Side-chain swaps in a minibinder designed against a U2af RRM domain

The target was the RRM domain of splicing factor U2af large subunit A from Nicotiana plumbaginifolia.

Target sequence: RRVYVGGLPPTANEQSVATFFSHVMYAIGGNTAGPGDAVVNVYINHEKKFAFVEMRSVEEASNAMALDGVIFEGGPVKVRRPSD

Starting binder sequence: PSVEDFKGLSKKQLMRRIRRVLRRIRRVMKKLAKRKSMRRYVRRLSRMIARGAKRAKKGDKMTQMVMLMVLFVILKKLKKKQ

The two are predicted to dock like this:
């Protein structure tokens, strides 16, 4: 249920990341577990400029892979499956 | 492209562009689906963007702009897989 998001700008915070990813998931039809936000939690490592985004379902985490390269706060982000 | 690139367009203009990009995506997806290894990927993507298009039709301009941005990102990635 976790998704790696890399290349975050220094202005990123848990709320802005969660709000953005829930909105883009909705817009592309990726939120498949019913009404409500696809994103339930965000952890950010500010030093290394990445986040783990927790989705409410495994299917929605898989759907989030389509978002690789979307523009978040002025720059593209990397979206990947978590390693280990 | 970013959402900022679409500011100033009406909802009608945004939906027209969404439909145009979707036609391009579907053409590339049809070609990719000829590969057995790509069939499951194309099927998943096709179902997802169909839901997104339906939501964009009913949605506000911000949702339409976000959808259009994501569709261009998807198209670029699909062309690289070709």
């Amino acid at each position: 249920r976790r998704v790696y998001v890399g290349g975050l700008p220094p202005t990123a915070n848990e709320q802005s990341v969660a709000t953005f990813f829930s909105h883009v998931m909705y817009a592309i039809g990726g939120n498949t577990a019913g009404p409500g936000d696809a994103v339930v939690n965000v952890y950010i490592n500010h030093e290394k400029k990445f986040a783990f985004v927790e989705m409410r379902s495994v299917e929605e985490a898989s759907n989030a892979m389509a978002l690789d390269g979307v523009i978040f706060e002025g720059g593209p982000v990397k979206v990947r499956r978590p390693s280990d | 492209p970013s959402v900022e690139d679409f500011k100033g367009l009406s909802k009608k203009q945004l939906m027209r562009r969404i439909r145009r990009v979707l036609r391009r995506i579907r053409r590339v997806m049809k070609k990719l689906a000829k590969r057995k290894s790509m069939r499951r990927y194309v099927r998943r993507l096709s179902r997802m963007i169909a839901r997104g298009a339906k939501r964009a039709k009913k949605g506000d301009k911000m949702t339409q702009m976000v959808m259009l941005m994501v569709l261009f990102v998807i198209l670029k990635k699909l062309k690289k897989k070709q």

All structures and outcomes below were predicted by a model, and none was checked by experiment.

1. The first mutant, M62Q/V73E, altered the binder's helix 4, where M62 rested against target H23 and V73 against target G69 and V70. By the score it was level with the start, which remained the working design. Both new residues kept those contacts, suggesting that polar side chains can supply this packing through their methylene groups.

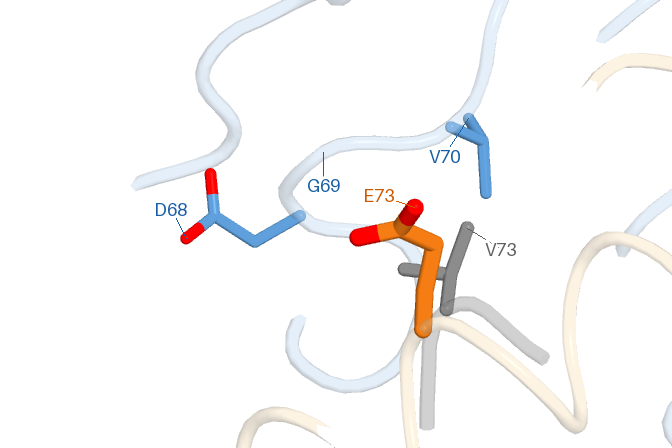
V73E beside target D68, G69 and V70, with the old side chain gray, the new one orange and target residues blue, as in all close-ups. In every panel, a dashed line is a polar contact in that particular model; some don't hold up in repeat predictions, and the text doesn't count them.

2. M69G removed a helix 4 side chain that lay against target V70. The score hardly moved, and the swap was not kept. Glycine made no lasting contact, so the methionine apparently contributed little at this stage.

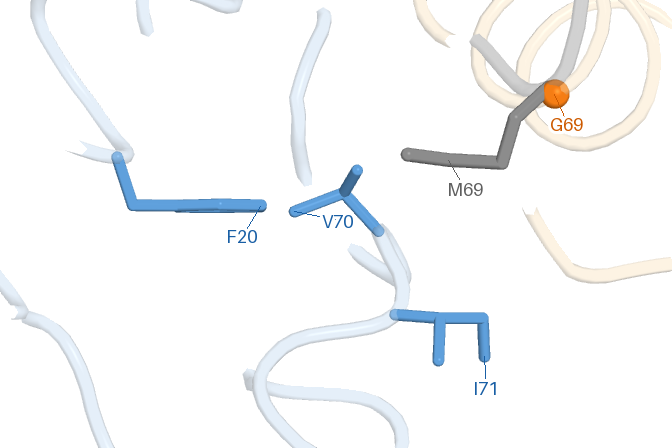
M69G with target F20, V70 and I71.

3. R55L/M69I changed that methionine along with R55 of helix 3, which packed on target Y26 and hydrogen-bonded to N31 and to the backbone of both. The mutant was inferior by the score. L55 still touched Y26, but leucine cannot donate side-chain hydrogen bonds, and I69 had no stable partner. Since M69 had proved dispensable, losing the arginine is the likelier cause.

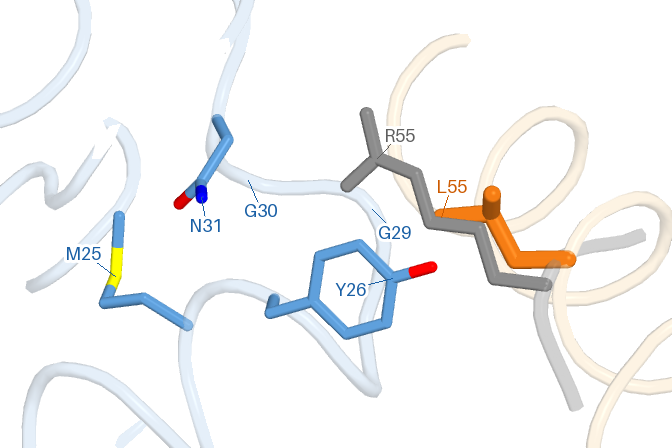
R55L with target Y26, G29 and N31.

4. In S2V/R51Y, the swaps replaced S2, in the N-terminal loop against target I71, and R51, which reached from helix 3 to pack on target G29 and bond to its backbone. The score placed this mutant below the working design. Both packing contacts survived, while the hydrogen bond did not. A rigid ring may suit the G29 loop poorly, though the valine could equally be responsible.

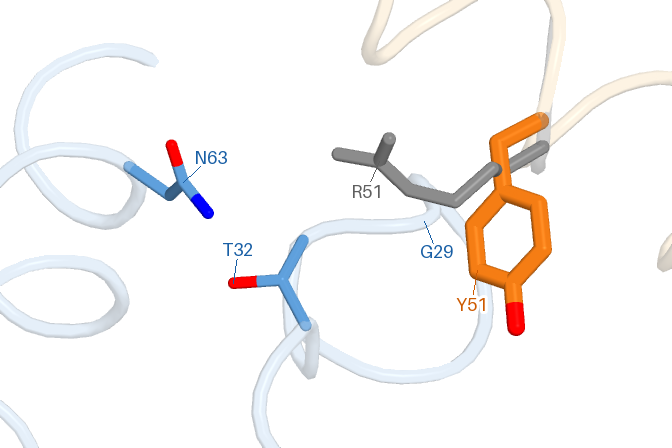
R51Y with target G29, T32 and N63.

5. R44L/T63Y replaced two hydrogen-bonding residues: R44 in helix 3 bonded to target N63, and T63 in helix 4 bonded to target H23 while touching Y26 and A27. It was far inferior by the score. L44 lost steady contact and Y63 reached only Y26. The two lost bonds, or a ring too large for the threonine's place, could explain the drop.

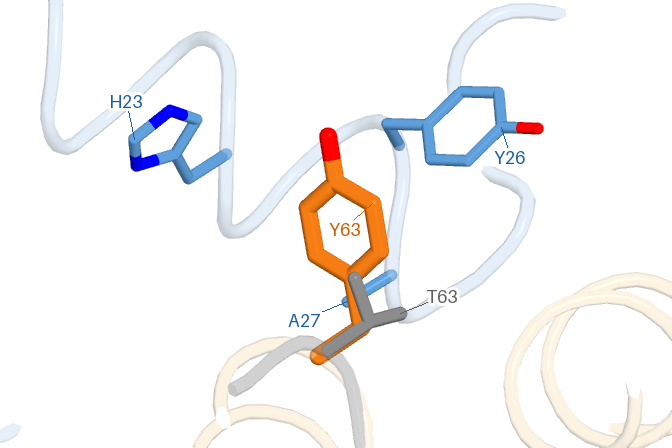
T63Y with target H23, Y26 and A27.

6. M48R/T63A changed the same threonine and M48, a helix 3 residue lying across target I28, G29, G30 and N63. By the score it fell far short, and the model could not place the binder with confidence. No new contacts can therefore be described, but a charge on a largely nonpolar patch and the removal of a hydroxyl are both plausible costs.

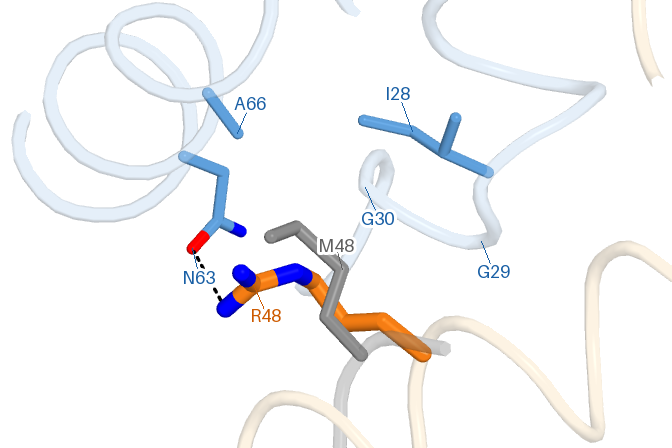
M48R with target I28, G29, G30 and N63.

7. P1L swapped the binder's first residue, which only grazed target I71. The score was essentially unchanged, and proline stayed. Leucine came no closer, as might be expected at a mobile chain end.

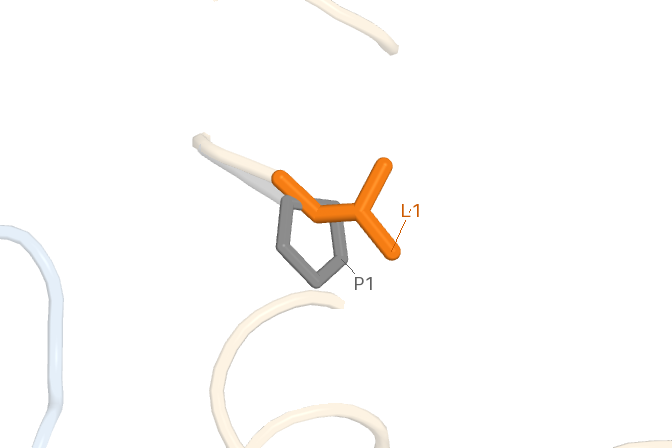
P1L, with no target residue near enough to draw.

8. M67A/V73F altered helix 4, where M67 covered target A27 and I28 and V73 met the target strand at G69 and V70. This mutant scored as greatly inferior. A67 scarcely reached A27, F73 lay against target L67, D68 and G69, and binder K77 lost its salt bridge to D68. The alanine probably left a gap, and the ring may have displaced the lysine.

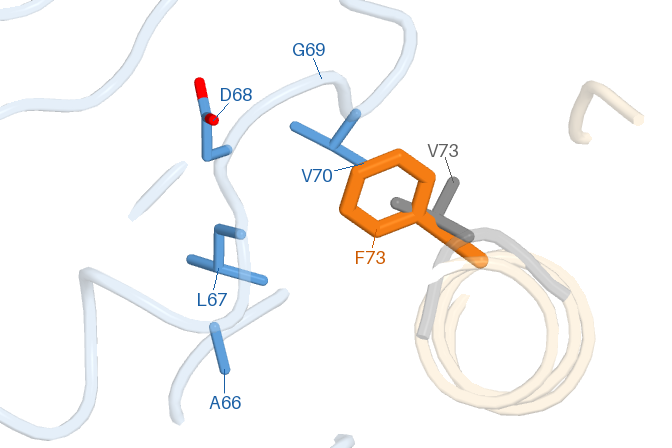
V73F with target L67, D68, G69 and V70.

9. M69Q/K77W exchanged the methionine on target V70 and the helix 4 lysine paired with target D68. The working design was far superior by the score. Q69 gained a backbone hydrogen bond and packing at target I71, but W77 found no regular partner. Given the earlier tolerance of glycine at 69, the missing charge pair is the main suspect.

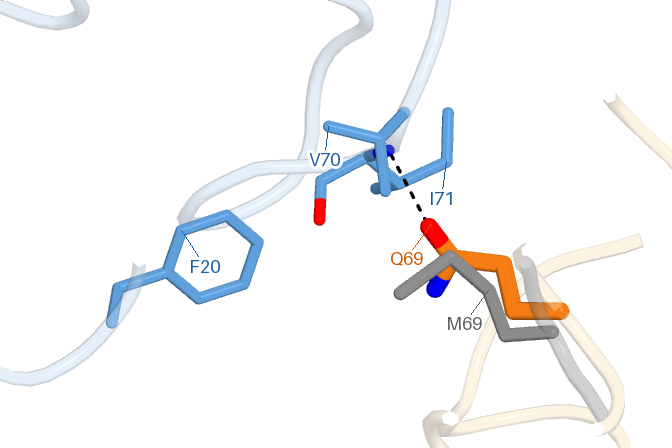
M69Q with target F20, V70 and I71.

10. S2D placed a carboxylate in the N-terminal loop, where serine touched target I71. Superior by the score, it became the working design. D2 touched the same residue and made no new bond, so the contacts do not explain the gain.

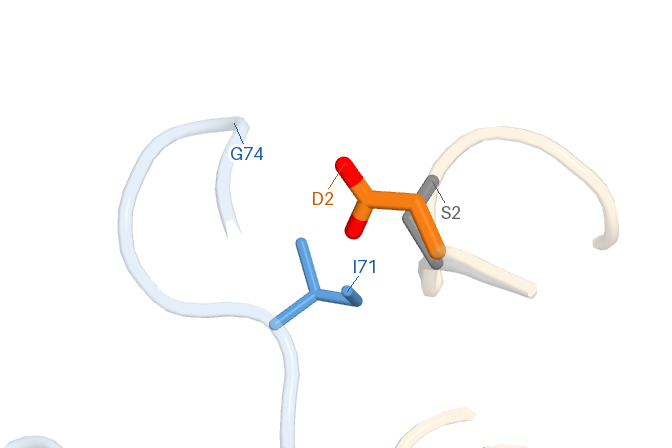
S2D with target I71 and G74.

11. M48I/V73I put isoleucine in place of the methionine spanning target I28 to G30 and N63, and of the valine on target G69 and V70. The result was inferior by a wide margin. I73 kept the valine's contacts, but I48 missed both glycines, and binder T63 lost its bond to H23. A shorter, branched residue at 48 may be unable to lie along that loop.

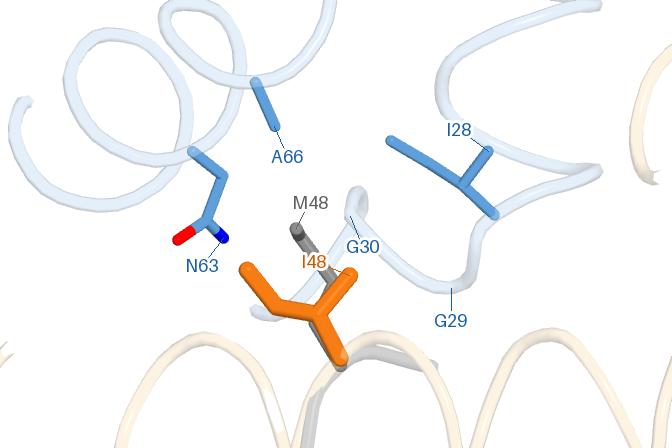
M48I with target I28, G29, G30 and N63.

12. I49L/V66L combined a swap in helix 3, where I49 brushed target I28, with one in helix 4, where V66 sat on target V24 and A27. The score judged it superior, and both were carried forward. L49 remained peripheral, whereas L66 packed against H23 and V24, and binder M69 now reached target F20 and I71. Leucine's longer reach at 66 probably filled this hydrophobic surface better, although neither swap was tried alone.

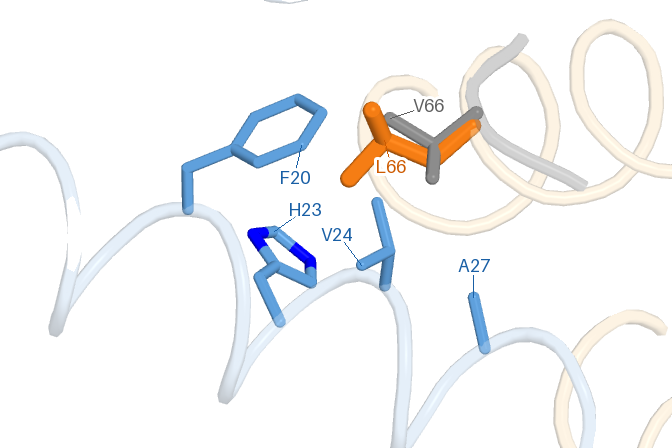
V66L with target F20, H23, V24 and A27.

13. R44K/V70A shortened the arginine bonded to target N63 and the binder's own V70, in helix 4, which contacted target I28, L67 and V70. This mutant also proved superior by the score and became the working design. K44 bonded to target S62 instead, A70 made only glancing contacts, and binder L66 extended to F20. The smaller residue may have let helix 4 settle more comfortably, but the lysine's share cannot be separated.

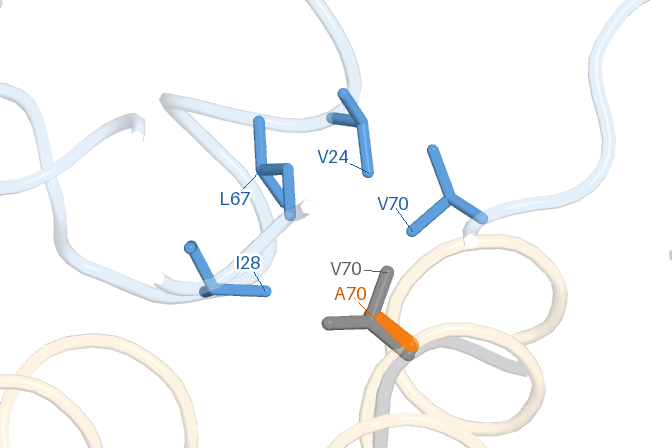
Binder V70A with target V24, I28, L67 and V70.

14. G52Y added an aromatic ring in helix 3, where glycine lay just within reach of target A27, I28 and G29. It was much inferior by the score. Y52 packed on A27 and I28, but binder M48 lost G29, M67 lost I28, and R55 gave up its backbone bond to N31 for one to the side chain. The ring seems to have crowded out its neighbours.

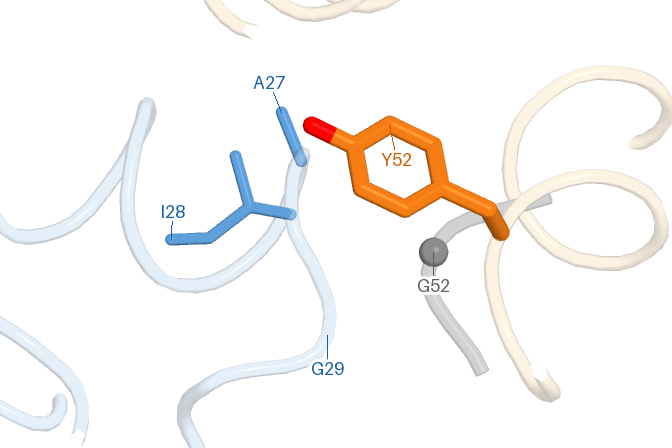
G52Y with target A27, I28 and G29.

15. G52K/K77Y replaced that glycine and the lysine that packed and paired with target D68. The score put it far below the working design. The binder adopted a different pose, with K52 bonded to the backbone of target A66 and D68, and Y77 against I71. Bulk at 52 and the lost salt bridge may both have disfavored the original arrangement.

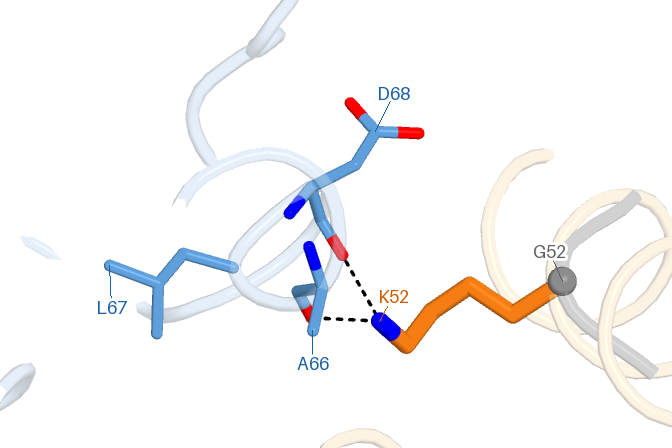
G52K with target A66, L67 and D68, the old binder laid onto the new pose.

16. R51D reversed the charge of the arginine that packed and hydrogen-bonded at target G29. It was neither superior nor inferior by the score, and was not adopted. D51 hardly touched G29, while binder K44 gained a bond to N63 and R55 switched from the backbone of N31 to its side chain. R51's bond thus looks dispensable, and its loss alone is unlikely to explain mutant 4.

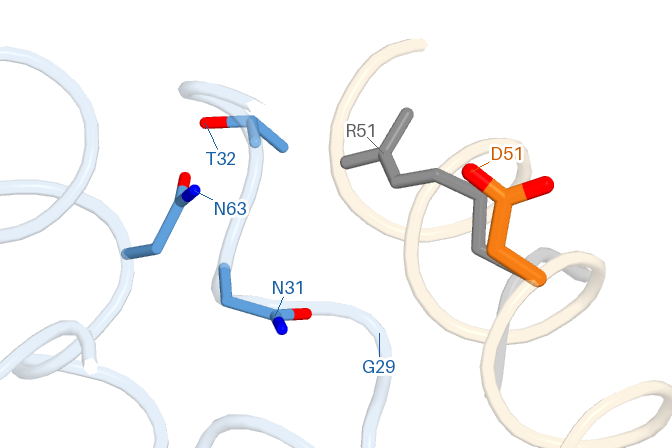
R51D with target G29, N31, T32 and N63.

17. D2S/M38I restored serine beside target I71 and changed a helix 3 methionine that had no persistent target contact. The score was comparable, leaving the working design in place. S2 still touched I71 and I38 stayed out of the interface. Aspartate's earlier advantage may therefore depend on context, unless I38 offset its loss.

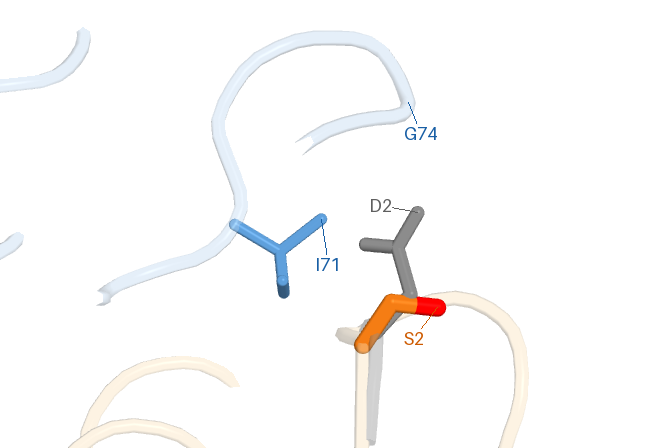
D2S with target I71 and G74.

18. M48W/R51K changed the methionine over target I28 to G30 and N63, and the arginine at target G29. By the score the mutant was heavily inferior. W48 kept the methionine's partners and added A66, and K51 touched G29 without bonding. Binder K44 lost its bond to S62, and R55 again traded N31's backbone for its side chain. As position 51 had tolerated aspartate, the indole's bulk is the more probable cause.

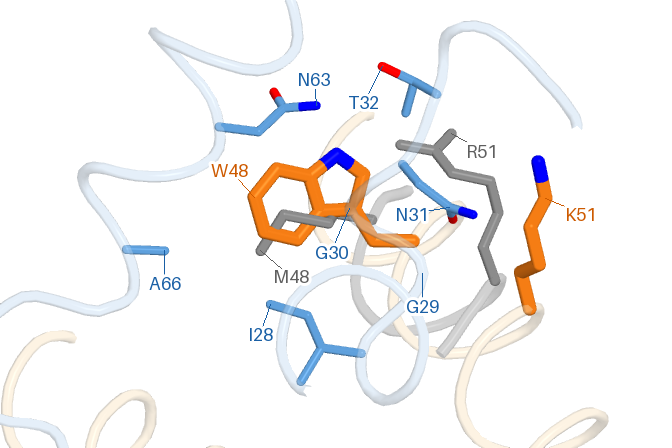
M48W/R51K with target I28, G29, G30, N63 and A66.

The best design overall was mutant 13, carrying S2D/R44K/I49L/V66L/V70A. It was far superior to the start by the score, and its interface was predicted with confidence.

Final binder sequence: PDVEDFKGLSKKQLMRRIRRVLRRIRRVMKKLAKRKSMRRYVRKLSRMLARGAKRAKKGDKMTQMLMLMALFVILKKLKKKQ

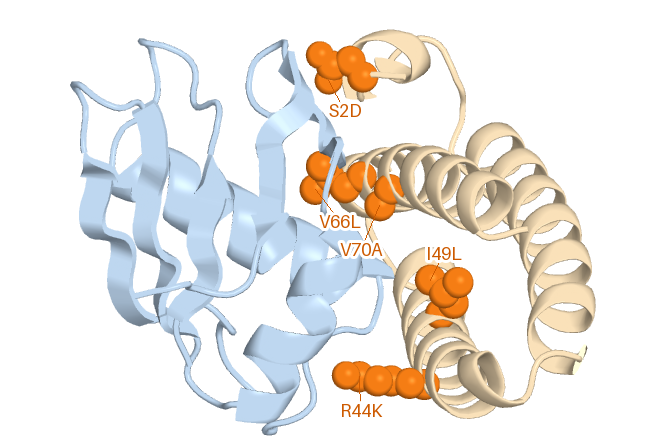
The final complex, with the target pale blue, the binder pale orange and side chains that differ from the start as orange spheres.

For this target, the predictions favor a closely fitted nonpolar surface over F20, V24, A27 and I28. On the binder, that means leucine at 66, flexible methionines at 48 and 67, and little bulk at 52 and perhaps 70. Around it they favor polar partners: T63 for target H23, R55 for the backbone of Y26 and N31, K44 for S62, and K77 for the charge of D68. Most of these preferences rest on paired swaps and remain inferences.

Binder positions 1, 38, 51, 62, 69 and 73 each accepted at least one swap with little effect. The predictions argue against large side chains at 52, against charged, branched or aromatic replacements for M48, and against aromatic rings in place of T63 or K77. Extra contacts did not help when they came at the expense of neighbouring ones.